A tyrosine sits in a loop on the molybdopterin synthase sulfur carrier subunit from Chloroflexota, offering a binder both an aromatic ring to lean on and backbone groups for hydrogen bonds. The same site includes a phenylalanine, arginines and a nonpolar stretch containing proline.

The target sequence is: MHLPAFCTPFGIIGGHQPPSRRVVLNITLRLFAGYRERVGQSVLELTMPDGATVGSVAQMVFERYPGLIGTPNALVIAVNQEYQQHDYALSDGDEVALIPPVSGGRDD

The starting design, a helical minibinder of 94 residues, is: SRLRRRLRRMIRRLALLIMIRDEDPETFERMMDRNVRQFFREAAGLDPIEVFRRLVREERREERRRNPEMAERFRELEEYYRENREEFERLARQ

All structures here are computed, and each change in binding is a model's prediction for that variant rather than a measurement.

The tyrosine is the target's Tyr83. At the start, the binder surrounds it with Arg13 and Leu17 from helix 1 and Met31 and Asn35 from helix 2. Helix 1 also reaches the target's Phe32, Arg36 and the stretch from Ile99 to Pro101, while helix 2 meets target Gln81 and helix 4 rests on target Val102. Both chains have an Arg30. Every edit is made to the binder, and each design is built from and compared with the best so far, called the reference, which at first is the starting design.

What happens with Met19Leu and Arg34Gln? The modelled interaction gets much weaker. In the reference, Met19 on helix 1 lies against target Pro100, and Arg34 on helix 2 hydrogen-bonds to the backbone of target Asn80. The shorter replacements may not reach these partners, but the variant cannot be placed reliably, so its contacts are unknown.

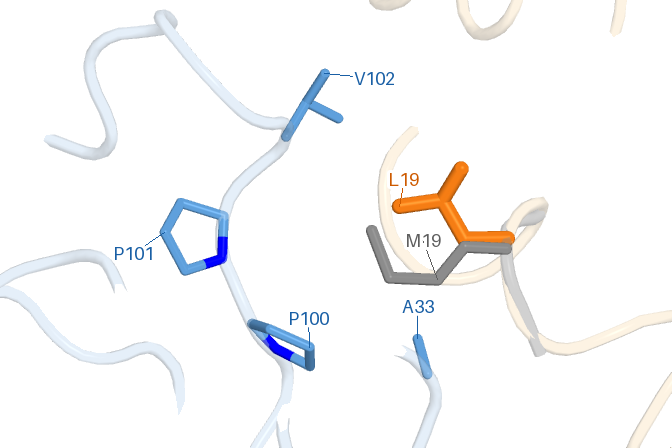
Met19Leu is laid onto the reference pose, with the old side chain gray, the new one orange, and target residues including Ala33 and Pro100 blue. These views use one predicted model apiece and draw its polar contacts as dashes; the text goes by what most predictions agree on, which may be fewer bonds.

How do Leu17Ala and Arg30Glu fare? They greatly weaken the modelled interaction and leave the binder's position uncertain. Alanine probably covers less of target Tyr83 than Leu17 does, while glutamate reverses the charge of a helix 2 residue that hydrogen-bonds to target Gln81. Either edit could be responsible.

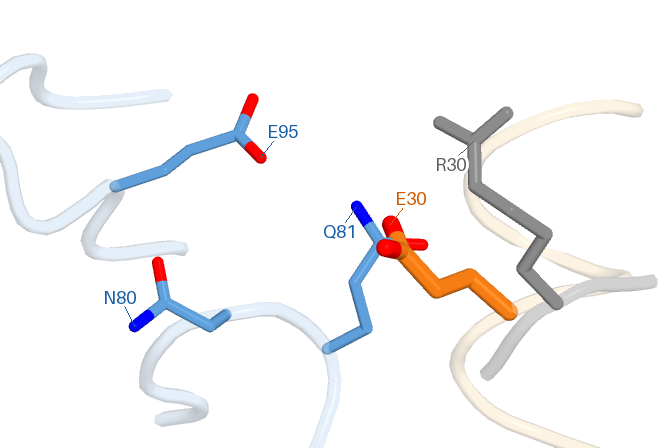
Arg30Glu is overlaid on the reference pose near target Asn80, Gln81 and Glu95.

What follows from Leu16Asn and Glu23Ile, both on helix 1? The modelled interaction becomes far weaker, with no dependable arrangement of the chains. Leu16 normally nestles among target Val76, Ile99 and Pro101, and Glu23 forms a salt bridge with target Arg36 and a hydrogen bond to the backbone of target Ala33. A polar group in the greasy patch and a greasy group at the polar one are both plausible mismatches.

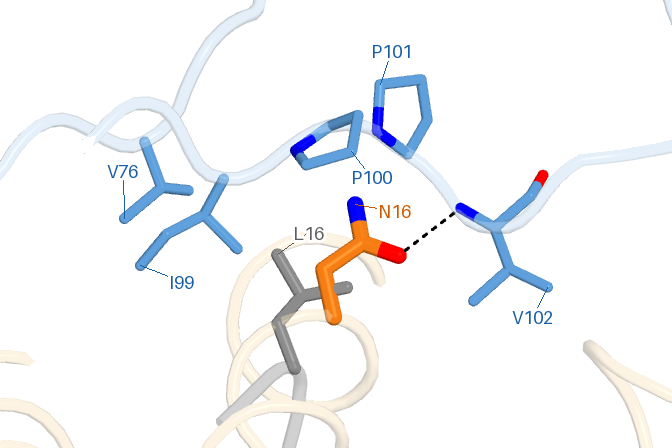
Leu16Asn is shown with target Val76, Ile99 and Pro101.

What do Arg30Gln and Asn67His do? A much weaker modelled interaction results, and the docking is unresolved. Binder Arg30 hydrogen-bonds to target Gln81, which glutamine could in principle also do, and the loop residue Asn67 only grazes the target from Val102 to Gly104. These contacts do not readily explain so large a loss.

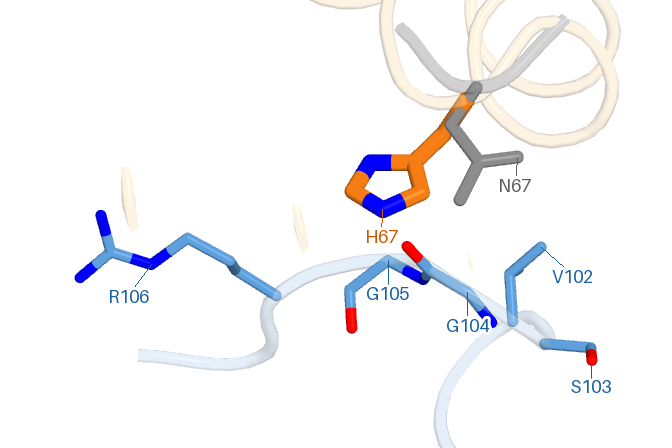
Asn67His is placed on the reference pose beside target Val102, Ser103 and Gly104.

How does helix 1 take Arg12His with Leu16Phe? The modelled interaction weakens sharply, and no trustworthy complex emerges. Arg12 has no consistent partner on the target, so suspicion falls on position 16. Phenylalanine is still hydrophobic, but its rigid ring may be too bulky between target Val76, Ile99 and Pro101.

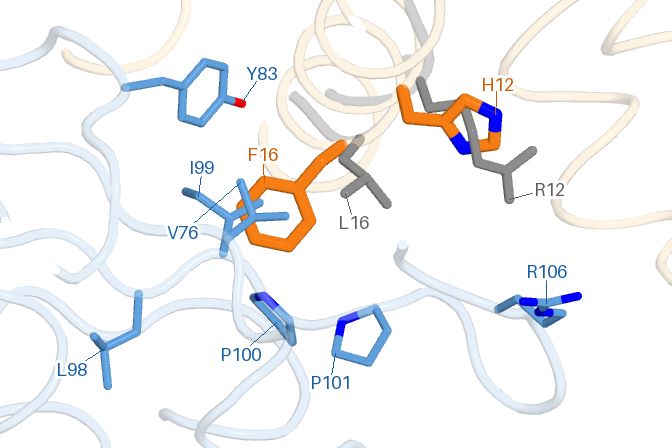
Leu16Phe and Arg12His are overlaid on the reference pose, with target Val76, Tyr83, Ile99 and Pro101 drawn.

What about Leu16Glu with Thr27Val? The modelled interaction gets weaker. Glu16 only skims the patch that leucine fills, as might be expected of a charge beside nonpolar groups. On helix 2, Val27 trades faint contact with target Arg30 and Phe32 for faint contact with target Gln81. Binder Asn35 loses its hydrogen bond to the backbone of that glutamine, and new packing elsewhere on target Val102 and Ala78 apparently does not compensate.

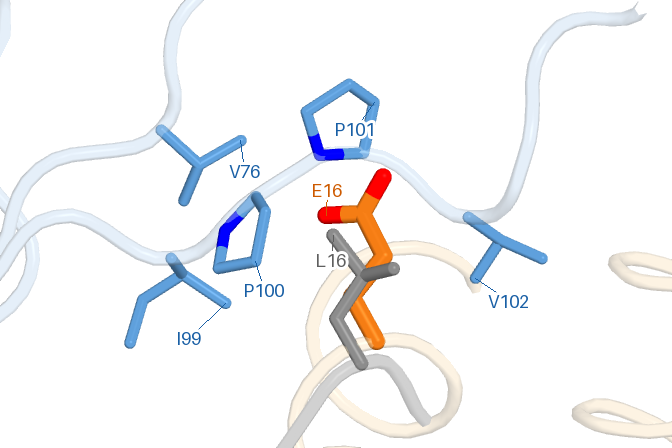
Leu16Glu appears beside target Val76, Ile99 and Val102.

Where do Asn35Ile and Arg66Gly lead? They give a far weaker modelled interaction, without a settled binding position. Asn35 hydrogen-bonds to the target backbone at Gln81 and Tyr83, which an isoleucine side chain cannot do. Arg66 merely brushes target Arg106, although a glycine there could loosen helix 3.

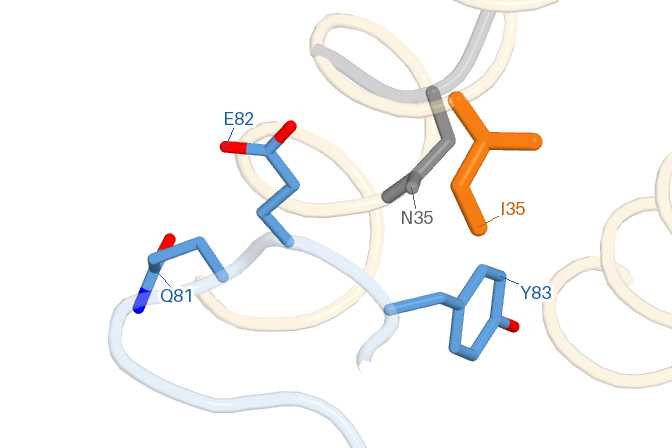
Asn35Ile is set onto the reference pose next to target Gln81, Glu82 and Tyr83.

What is the effect of Met19Ile and Glu69Tyr? The modelled interaction is much weaker, and the new contacts cannot be read with confidence. Isoleucine branches close to the backbone and may fit target Pro100 less well than flexible methionine. On helix 4, tyrosine puts a large ring where Glu69 rests on target Val102.

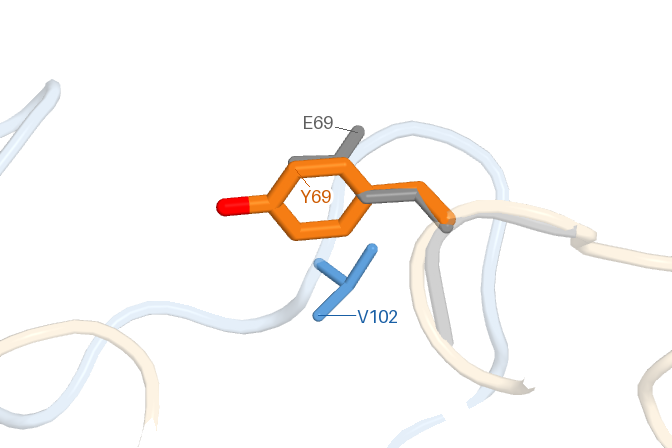
Glu69Tyr is superimposed on the reference pose beside target Val102.

How does the design respond to Leu17Glu and Ile20Tyr? Its modelled interaction gets far weaker, and its placement is unreliable. These helix 1 positions normally cover the target's aromatic rings, Leu17 on Tyr83 and Ile20 on Phe32. A charge against the first ring or added bulk against the second could spoil the fit.

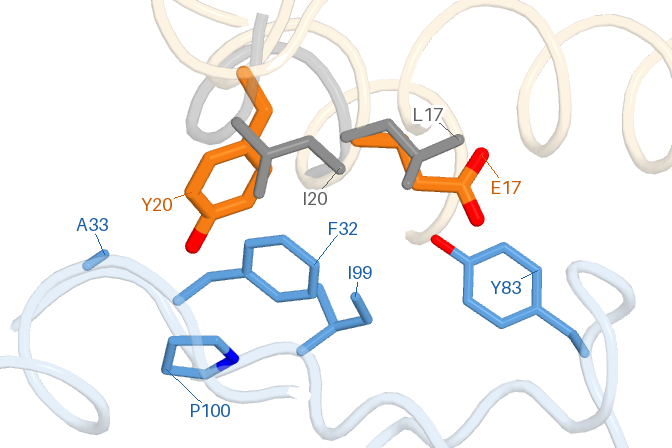
Ile20Tyr and Leu17Glu are laid onto the reference pose near target Phe32, Tyr83 and Ile99.

What if helix 2 carries Met31Arg and Arg34Leu? The modelled interaction weakens greatly, leaving no clear bound structure. Met31 lies against target Gln81 and Tyr83, where arginine may have to bury part of its charge. Leucine at 34 has no side-chain donor for the hydrogen bond to the backbone of target Asn80.

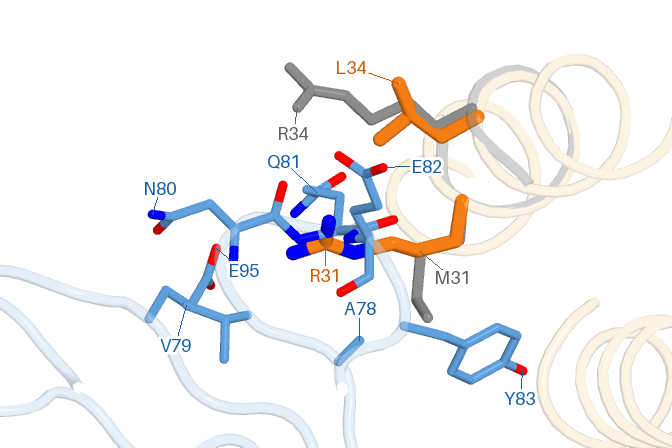
Met31Arg and Arg34Leu are overlaid on the reference pose by target Asn80, Gln81 and Tyr83.

What comes of Met19Gln and Met70Arg? The modelled interaction gets much stronger, and this design becomes the reference. Gln19 keeps the contact with target Pro100, adds a hydrogen bond to its backbone and reaches target Ala33. Glutamine has roughly methionine's length but ends in an amide, which seems to suit an available loop backbone. On helix 4, Arg70 still leans on target Val102 and gains a salt bridge with target Asp107. Elsewhere, binder Met31 picks up target Ile99, while binder Arg30 loses its hydrogen bond to target Gln81. The edits arrive together, so neither can take sole credit.

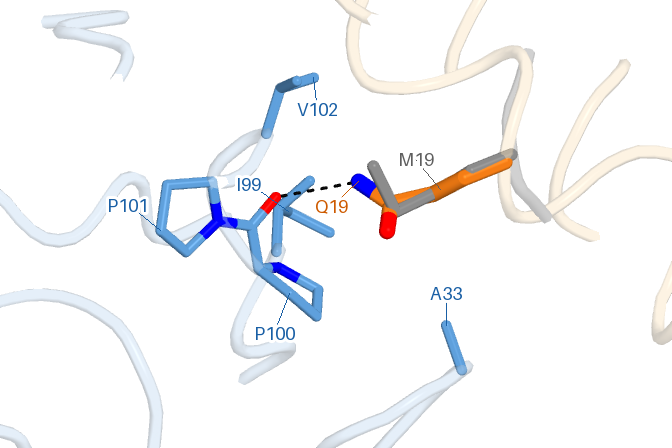
Met19Gln is shown among target Ala33, Ile99, Pro100 and Val102.

What changes with Arg34Leu and Arg70Ala? The modelled interaction is weaker than that of the new reference. Leu34 still touches target Gln81 and Ala70 still touches target Val102, but the hydrogen bond to target Asn80 and the salt bridge with target Asp107 disappear. This suggests that at least one arginine contributes more than packing.

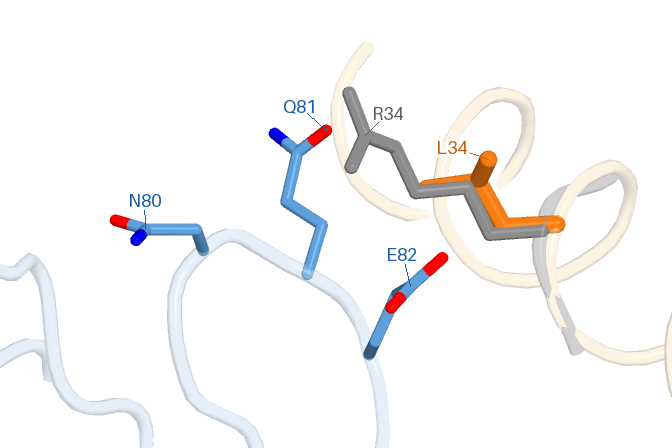
Arg34Leu is drawn with target Asn80, Gln81 and Glu82.

How do Leu16His and Arg30His compare? They make the modelled interaction far weaker. His16 hydrogen-bonds to target Tyr83 and the backbone of target Ile99 and Pro100, but gives up leucine's packing on target Pro101 and Asp107. His30 gains a hydrogen bond to target Gln81, and binder Gln19 shifts its packing from target Pro100 to Val102. The added hydrogen bonds may not repay the cost of burying a polar ring and disturbing its neighbours.

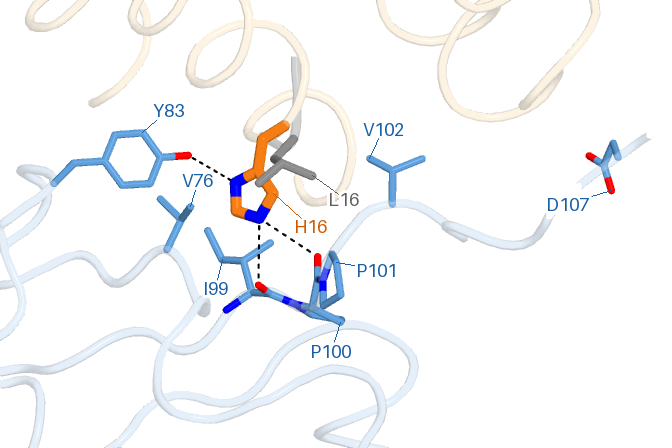
Leu16His appears with target Val76, Tyr83, Ile99 and Pro100.

What results from Leu17Gly and Met31Ser? The modelled interaction becomes much weaker, with no convincing placement of the binder. Leu17 and Met31 both cover target Tyr83, and Met31 also meets target Gln81 and Ile99. Such small replacements remove much of that nonpolar surface, and glycine may also destabilize helix 1.

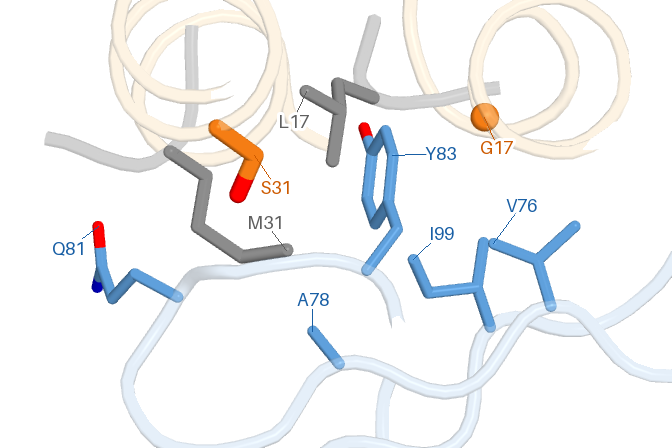
Met31Ser and Leu17Gly are shown near target Gln81, Tyr83 and Ile99.

How do Gln19Glu and Arg34Asn turn out? The modelled interaction weakens markedly. Glu19 rests on target Val102 and loses glutamine's hold on target Ala33 and Pro100, plausibly because a carboxylate cannot donate a hydrogen bond to a backbone carbonyl. The shorter Asn34 bonds to the target backbone at Gln81 instead of Asn80, while binder Asn35 loses its own bond to that glutamine.

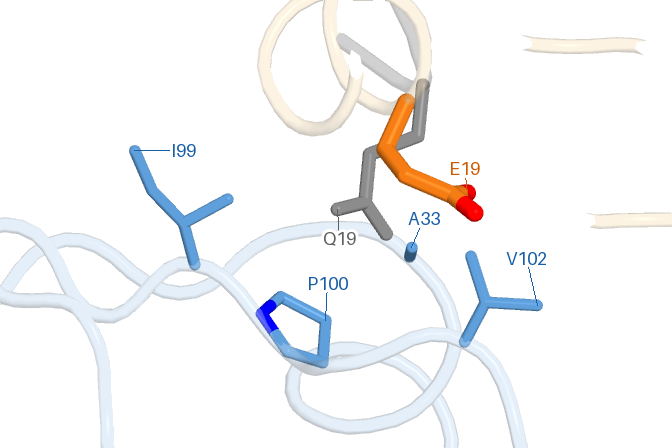
Gln19Glu is drawn beside target Ala33, Pro100 and Val102.

What do Ile20Lys and Glu23Leu bring? The modelled interaction is far weaker, and the geometry of the complex is uncertain. Both original residues lie against target Phe32. Lysine brings a positive charge toward a region that already has arginines, and leucine cannot reproduce the polar links from Glu23 to target Ala33 and Arg36, so both edits probably suit this patch poorly.

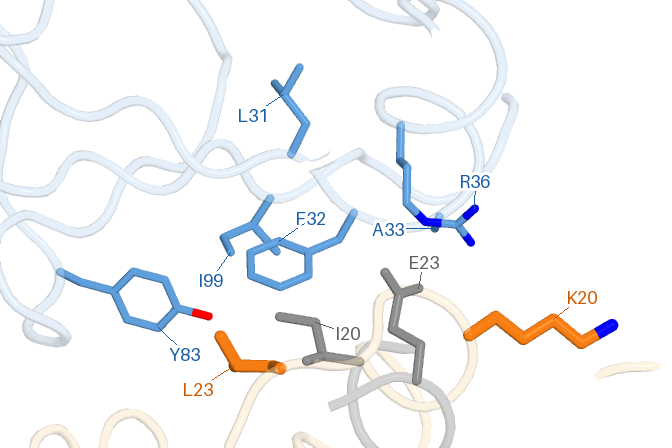
Glu23Leu and Ile20Lys are placed on the reference pose by target Phe32, Ala33 and Arg36.

What happens with Thr27Ser and Arg73Gln? The modelled interaction gets stronger, and both edits pass into the reference. Where threonine makes only glancing contact, Ser27 hydrogen-bonds to target Arg30 and sits against target Phe32. Binder Asp24 and Met31 also gain contact with that ring, so losing a methyl group may let this region settle closer. Position 73 on helix 4 only brushes target Val102 before and after. The contacts point toward serine, though no design tests it alone.

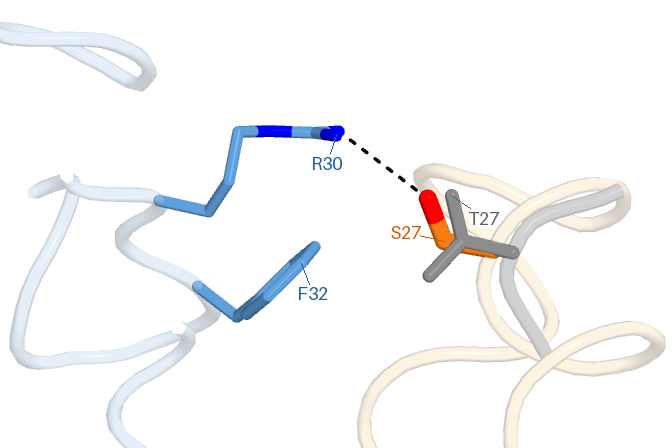
Thr27Ser is shown with target Arg30 and Phe32.

Where do Leu16Ala and Glu23Asp take the design? Its modelled interaction gets much weaker. Ala16 scarcely reaches target Val76 and Ile99, and binder Met31 loses its contact with the latter. Asp23 keeps the hydrogen bond to target Ala33 and the salt bridge with target Arg36, but no longer covers target Phe32. Since those polar links survive, lost packing is the likelier cause.

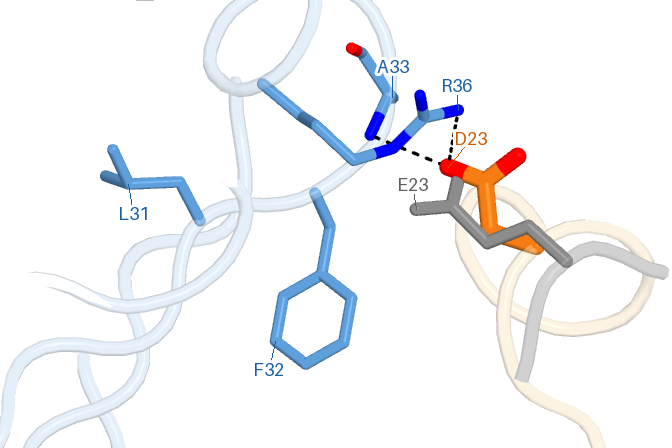
Glu23Asp appears next to target Phe32, Ala33 and Arg36.

How does helix 4 take Arg70Leu and Gln73Lys? The modelled interaction stays about the same, and the reference is kept. Leu70 rests on target Val102 as arginine does, and Lys73 remains peripheral. Binder Gln19 moves its packing from target Ala33 and Pro100 to Val102. The salt bridge from Arg70 to target Asp107 is already absent in this reference, which may explain why the charge at 70 seems dispensable.

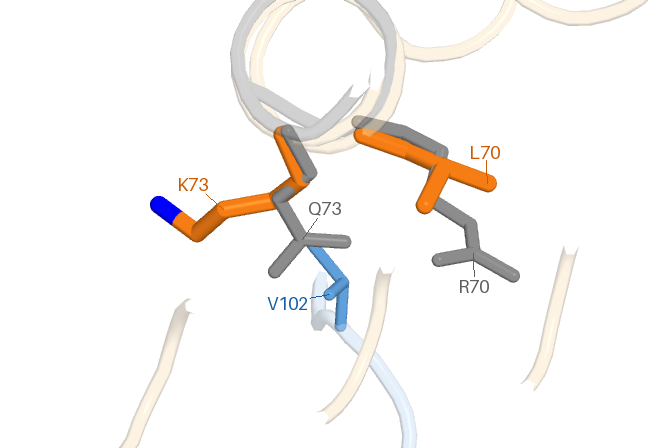
Arg70Leu and Gln73Lys are drawn beside target Val102.

The best design overall carries Met19Gln, Thr27Ser, Met70Arg and Arg73Gln. Its interface is confidently predicted, and its modelled interaction is much stronger than at the start.

Its sequence is: SRLRRRLRRMIRRLALLIQIRDEDPESFERMMDRNVRQFFREAAGLDPIEVFRRLVREERREERRRNPERAEQFRELEEYYRENREEFERLARQ

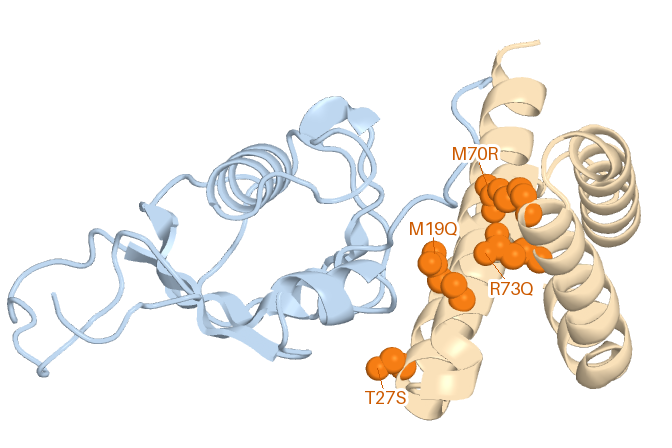
The whole final complex has the target in pale blue and the binder in pale orange, with the side chains from Met19Gln, Thr27Ser, Met70Arg and Arg73Gln as orange spheres.

Against this target, the predictions favor well-fitted nonpolar side chains on helices 1 and 2, although the paired edits make each single preference an inference. Binder Leu16 fills the patch at target Val76, Ile99 and Pro101, and every design with a smaller, aromatic, polar or charged replacement is predicted to bind more weakly. Binder Arg13 and Leu17 cover target Tyr83, while binder Ile20 and Met31 cover target Phe32.

Around that core, the predictions favor polar groups with suitable reach, many of them aimed at the target's loop backbone. The binder's Gln19 donates to target Pro100, its Arg34 bonds to target Asn80 and pairs with target Glu82, and its Asn35 bonds to target Gln81 and Tyr83. Binder Glu23 is long enough both to meet target Arg36 and to lie on target Phe32, and binder Asp24 and the small Ser27 engage target Arg30.

Binder position 70 appears more tolerant, accepting arginine or leucine against target Val102. Binder Arg30 is safest left alone, since all designs replacing it have much weaker modelled interactions, for reasons the contacts leave unclear. Above all, the predictions argue against charging or shrinking the nonpolar core, removing donors to the target backbone, and trading close packing for extra hydrogen bonds.